# Substitutions in a minibinder against the ferric uptake regulation protein

The target is the ferric uptake regulation protein from Leptospiraceae.

Target sequence: MQNDPISSEDTKKEMLAFEEYLKEKGLKITNQRLLVAQKIFSSHNHFTAEGLLDELKDNKDRISKATIYRILAIMVEAGLLEEHDFGKDYKYYEHIIGHEHHDHIICMQCGRTVEFIDERIEELQNKAASENGFTITGHSLNIFGNCTNFATCEHKNKK

Starting binder sequence: SLQRRYFSKRRFYRAFRRSYRAARRRFRARHSPGGPANDPDAAAEDLQRFAELDDAYLEERRYFRSMTREYRQKRRAYRASQ

All structures and binding outcomes described here are computed predictions, not measurements.

## Phe7Met and Ser19Phe

The Phe7Met and Ser19Phe substitutions seem to hurt predicted binding, so the starting design remains the incumbent, or best so far. Binder Phe19 lies against target Ala17, Tyr21 and Ala78, where serine made only glancing contacts, but Met7 gives up phenylalanine's contact with target Thr137. The binder shifts, and its Arg4 loses a salt bridge to target Glu122. Either substitution could be responsible.

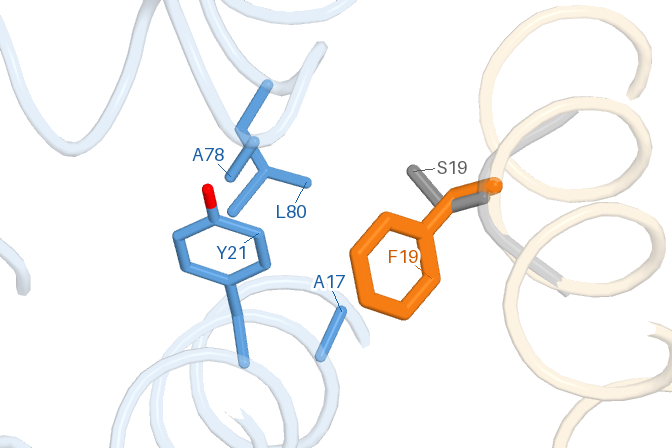
Ser19Phe near target Ala17, Tyr21 and Ala78, with the old binder overlaid on the new pose (old side chain gray, new orange, target blue). In every panel, a dashed line is a polar contact in that particular model; the text follows the consensus of the predictions, so the two can differ.

## Ser1Tyr and Arg4Gly

For the Ser1Tyr and Arg4Gly variant, the predicted verdict is an impaired binder. In the incumbent, Ser1 only grazes target Glu119, whereas Arg4 rests against target Ile117 and pairs with Glu122. The variant cannot be placed reliably. Losing the arginine's charge is a plausible cause, though the tyrosine may contribute.

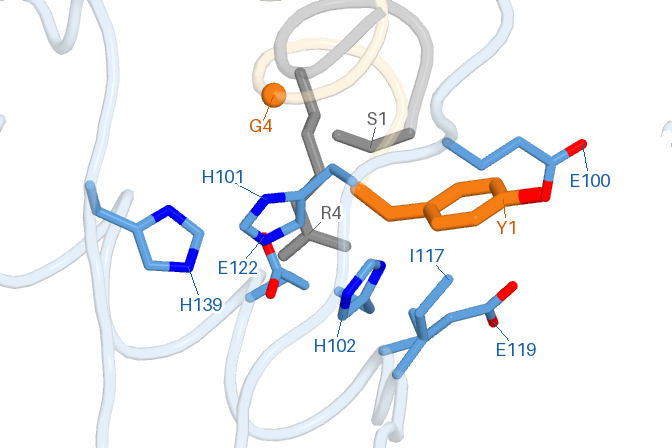
Arg4Gly and Ser1Tyr with target Ile117, Glu119 and Glu122.

## Ser19Gly and Arg26Lys

With Ser19Gly and Arg26Lys, predicted binding gets much worse. The incumbent's Arg26 forms a salt bridge with target Glu20 and lies along Lys23 and Glu24, while its Ser19 skims the same target helix. The variant has no dependable pose. Lysine keeps the charge but may lack arginine's reach, and glycine may loosen the binder's first helix.

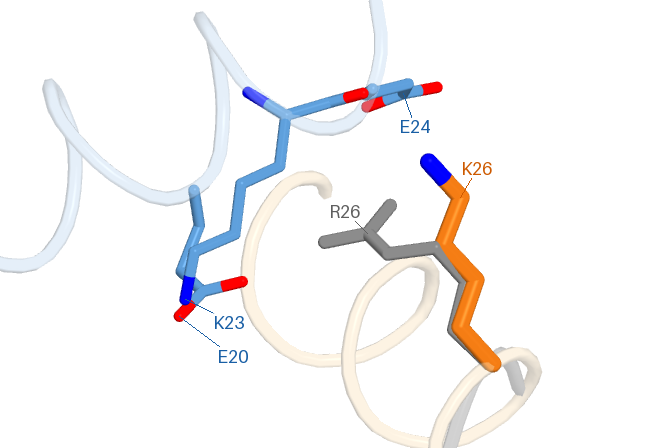
Arg26Lys, overlaid on the earlier pose, with target Glu20, Lys23 and Glu24.

## Phe16Gln and Glu59Tyr

In the Phe16Gln and Glu59Tyr variant, modelled recognition of the target is far poorer than in the incumbent. Tyrosine removes a binder charge that sat close to the similarly charged target Glu9, but glutamine removes the ring covering target Lys13 and Ala17. The lost nonpolar surface may outweigh any electrostatic relief, although the new contacts are too uncertain to tell.

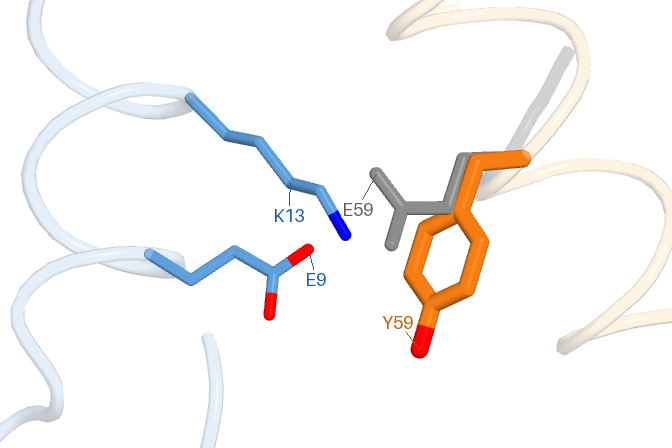
Glu59Tyr, overlaid on the earlier pose, with target Glu9 and Lys13.

## Gln3Trp and Ser8His

The Gln3Trp and Ser8His substitutions seem to do little to predicted binding, and neither is kept. Binder Trp3, like glutamine, only brushes target Asn126. Binder His8 preserves serine's hydrogen bonds to the target backbone at Ile96 and His99, and also leans against both residues and Glu100. The added contact brings no evident gain.

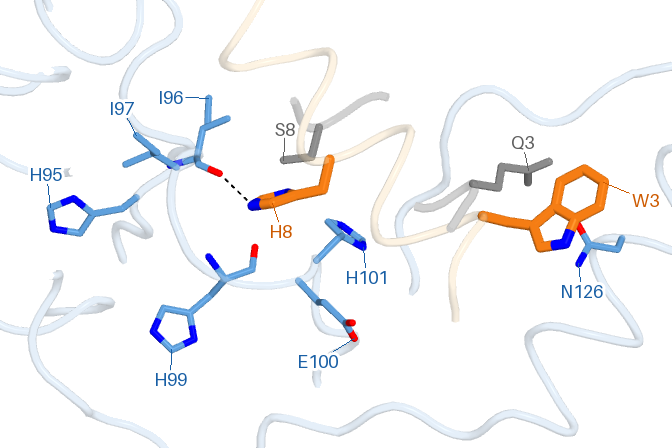
Ser8His and Gln3Trp with target Ile96, His99, Glu100 and Asn126.

## Arg5Lys and Ser32Ala

For Arg5Lys with Ser32Ala, the computed verdict is a roughly equivalent binder, and the incumbent stays. Binder Lys5 retains arginine's contact with target Glu100 and adds a salt bridge to it, perhaps worth little because water competes for both charges. Binder position 32, in a loop, makes no lasting target contact as either residue.

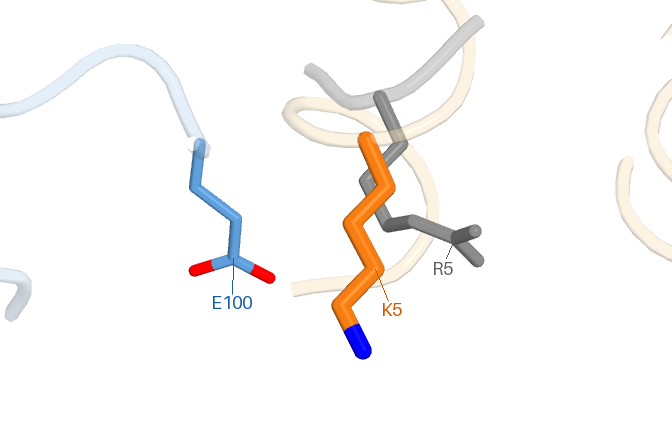
Arg5Lys beside target Glu100.

## Phe7His and Phe12Val

When it comes to Phe7His and Phe12Val, predicted binding gets far worse. The incumbent's Phe12 sits among target Lys13, Leu80, Ile96 and Ile97, and its Phe7 meets target Thr137. No trustworthy arrangement emerges for the variant. Valine is probably too short for that largely hydrophobic patch, and histidine's polarity may add to the cost.

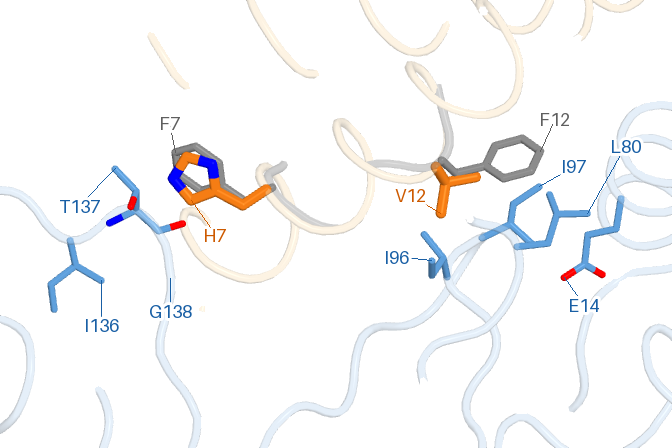
Phe12Val and Phe7His, overlaid on the earlier pose, with target Leu80, Ile96, Ile97 and Thr137.

## Gln3Asn and Ala15Gly

In the Gln3Asn and Ala15Gly variant, predicted recognition is poorer than in the incumbent. Binder Gln3 scarcely reaches target Asn126 and Ile136, while binder Ala15 fits against target Gly79. The variant's placement is uncertain. Glycine removes the contacting methyl group and tends to destabilize helices, either of which could explain the decline.

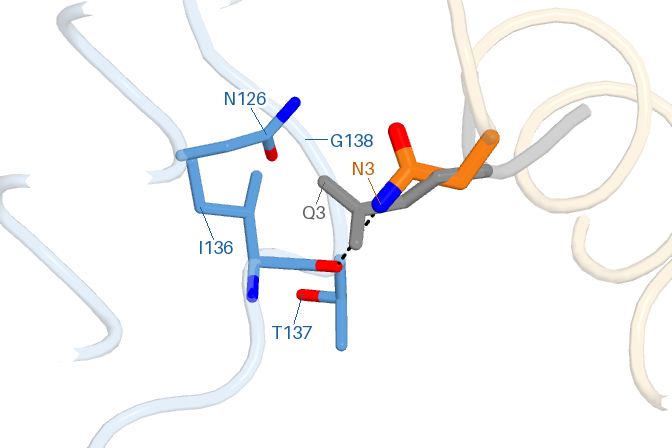
Gln3Asn near target Asn126 and Ile136.

## Ala22Ile and Arg26Tyr

The Ala22Ile and Arg26Tyr substitutions seem to hurt predicted binding severely. Both original binder residues touch target Glu24, and tyrosine cannot reproduce arginine's salt bridge to target Glu20. The new contacts cannot be assigned. Another large loss on replacing Arg26 suggests that it matters, although a second substitution accompanies it each time.

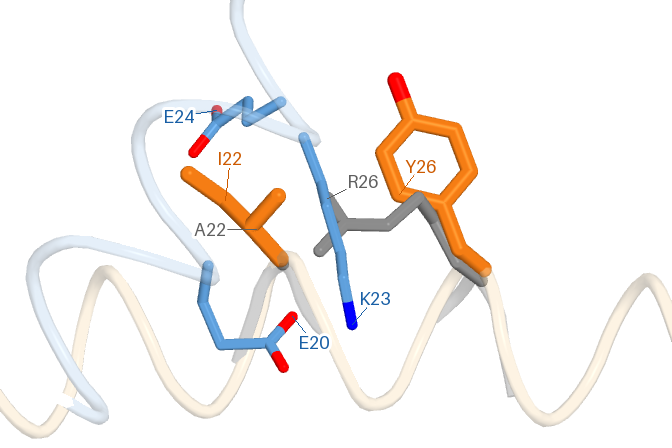
Arg26Tyr and Ala22Ile, overlaid on the earlier pose, with target Glu20, Lys23 and Glu24.

## Ser19Leu and Arg49Tyr

For Ser19Leu with Arg49Tyr, the predicted verdict is a greatly improved binder, which becomes the incumbent. Binder Leu19 settles against target Ala17, Glu20 and Tyr21, which serine hardly reached. On the binder's second helix, Tyr49 replaces an unengaged arginine, meeting target Leu16 and Glu20 and hydrogen bonding to the latter.

Elsewhere, binder Arg18 gains a salt bridge to target Glu24, while binder Ala15 and Ala22 lose close contact with the target. Both new side chains plausibly help by covering more of one target helix, but their contributions cannot be separated.

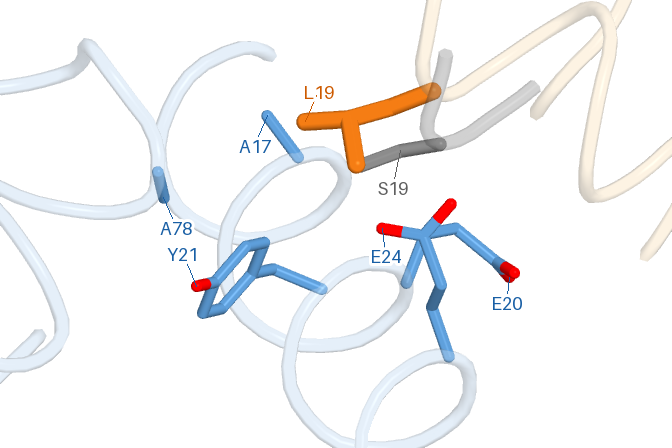
Ser19Leu with target Ala17, Glu20 and Tyr21.

## Leu53Met and Glu59Tyr

With Leu53Met and Glu59Tyr, computed binding gets much worse. Binder Leu53 touches target Leu16 and Glu20, but methionine keeps only Glu20. Binder Tyr59 merely grazes target Lys13, which glutamate contacted closely. Binder Phe12 also loses contact with target Lys13 and Leu80, suggesting that changes on the second helix can disturb how the first is seated.

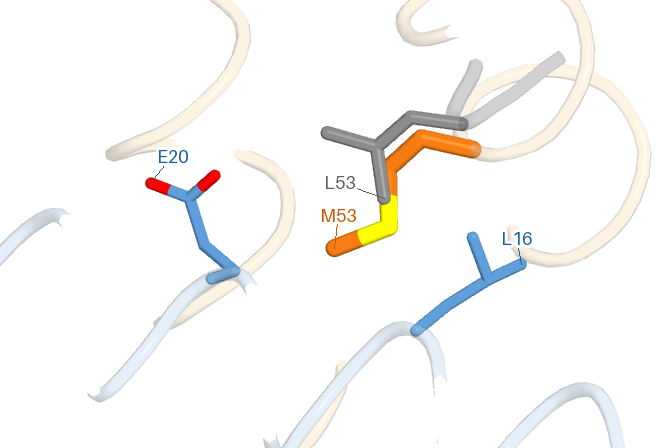
Leu53Met with target Leu16 and Glu20.

## Arg18Lys and Leu53Lys

In the Arg18Lys and Leu53Lys variant, expected recognition is far poorer than in the incumbent. No reliable complex is obtained. Binder Lys53 would bring a charge beside hydrophobic target Leu16, where leucine fitted, and binder Lys18 may not reproduce arginine's pairing with target Glu24.

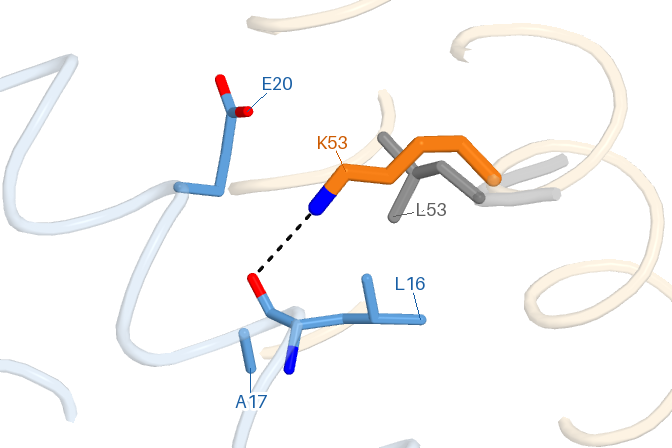
Leu53Lys with target Leu16, Ala17 and Glu20.

## Phe12Tyr and Ala22Pro

The Phe12Tyr and Ala22Pro substitutions seem to hurt predicted binding greatly, and the pose is unresolved. Tyrosine's hydroxyl may be poorly accommodated near target Leu80, Ile96 and Ile97. Binder Ala22 makes only faint contact with target Glu24, but proline there could kink the first helix and account for the loss alone.

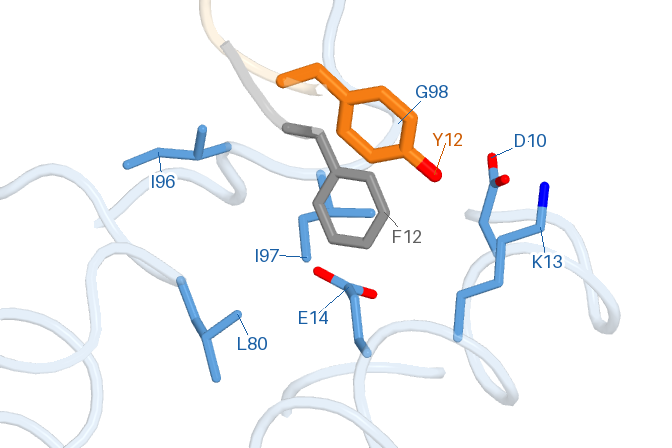
Phe12Tyr with target Lys13, Leu80, Ile96 and Ile97.

## Phe12Met and Ala56Leu

For Phe12Met with Ala56Leu, the modelled verdict is a severely impaired binder with no well-defined position on the target. Methionine is hydrophobic but lacks the flat, rigid ring that seems to suit binder position 12. Binder Ala56 lightly touches target Lys13 and Leu16, so the larger leucine may crowd them.

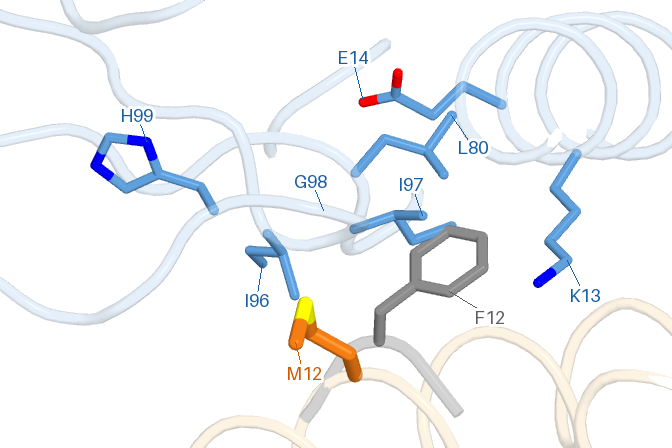
Phe12Met with target Lys13, Leu80, Ile96 and Ile97.

## Arg4Phe and Glu60Arg

When it comes to Arg4Phe and Glu60Arg, predicted binding gets far worse. The incumbent's Arg4 pairs with target Glu122 and hydrogen bonds to the backbone of target His101, while its Glu60 pairs with target Lys13. The variant's geometry is uncertain, but neither salt bridge can survive, and binder Arg60 would probably repel the lysine.

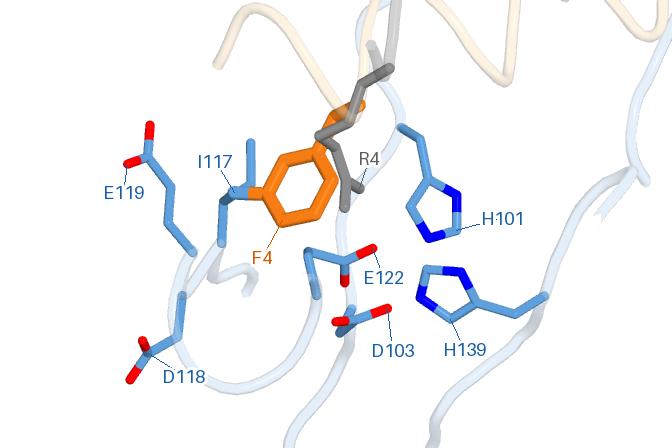
Arg4Phe with target His101, Asp103 and Glu122.

## Lys9Arg and Tyr78Trp

In the Lys9Arg and Tyr78Trp variant, predicted recognition improves over the incumbent, and both substitutions are kept. Binder Arg9, like lysine, sits near the positive target Lys13, but adds a salt bridge to target Asp10 and contact with Ile97. Binder Tyr78 had no stable partner, whereas tryptophan hydrogen bonds to target Glu123 and spreads across it, Asn126, Lys127 and Ser130.

Binder Gln3 and Ser8 also gain hydrogen bonds to target Asn126 and His101, respectively. The benefit may come from the new charge pair, the larger ring, or both.

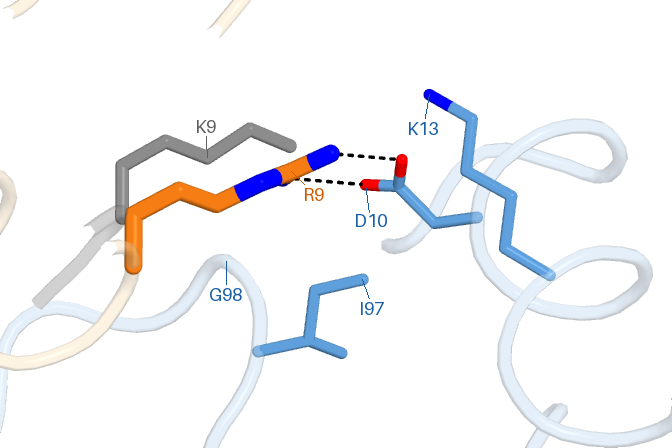
Lys9Arg with target Asp10, Lys13 and Ile97.

## Lys9Arg, Ser19Leu, Arg49Tyr and Tyr78Trp together

The best design overall carries these four substitutions. Its interface is modelled with confidence, and it is predicted to bind far better than the starting design.

Final binder sequence: SLQRRYFSRRRFYRAFRRLYRAARRRFRARHSPGGPANDPDAAAEDLQYFAELDDAYLEERRYFRSMTREYRQKRRAWRASQ

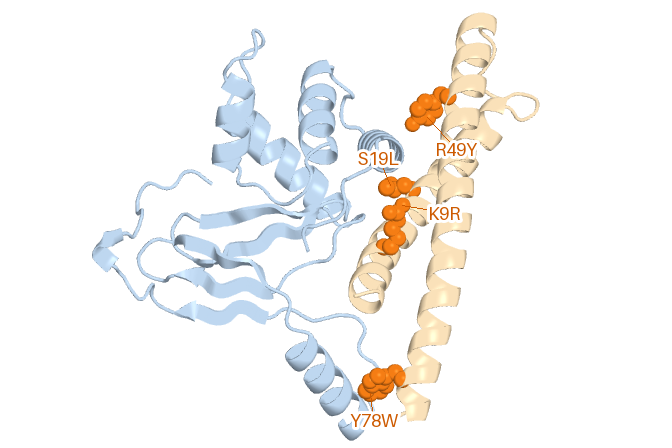
The final complex, with the target pale blue, the binder pale orange and the substituted side chains as orange spheres.

## What the predictions favor

Because substitutions come in pairs, preferences at single positions are inferred. The predictions favor a nonpolar core: binder Phe12 against target Leu80 and Ile97, with binder Phe16, Leu19, Tyr49 and Leu53 covering the target helix from Lys13 to Tyr21. Aromatic residues at binder positions 7 and 78 extend the interface to target Thr137 and the helix bearing Glu123.

Around this core, they favor complementary charges: arginines at binder positions 4, 9, 11, 18 and 26 face target Glu122, Asp10, Glu82, Glu24 and Glu20, respectively, and binder Glu60 faces target Lys13. Binder positions 3, 5, 8 and 32 appear to tolerate some change.

The predictions argue against glycine or proline within the first helix, against replacing binder Phe12 or Leu53, and against giving up established salt bridges. Similar chemistry is no guarantee, since variants with tyrosine at binder position 12, methionine at 53, or lysine at 18 or 26 are all predicted to bind far worse.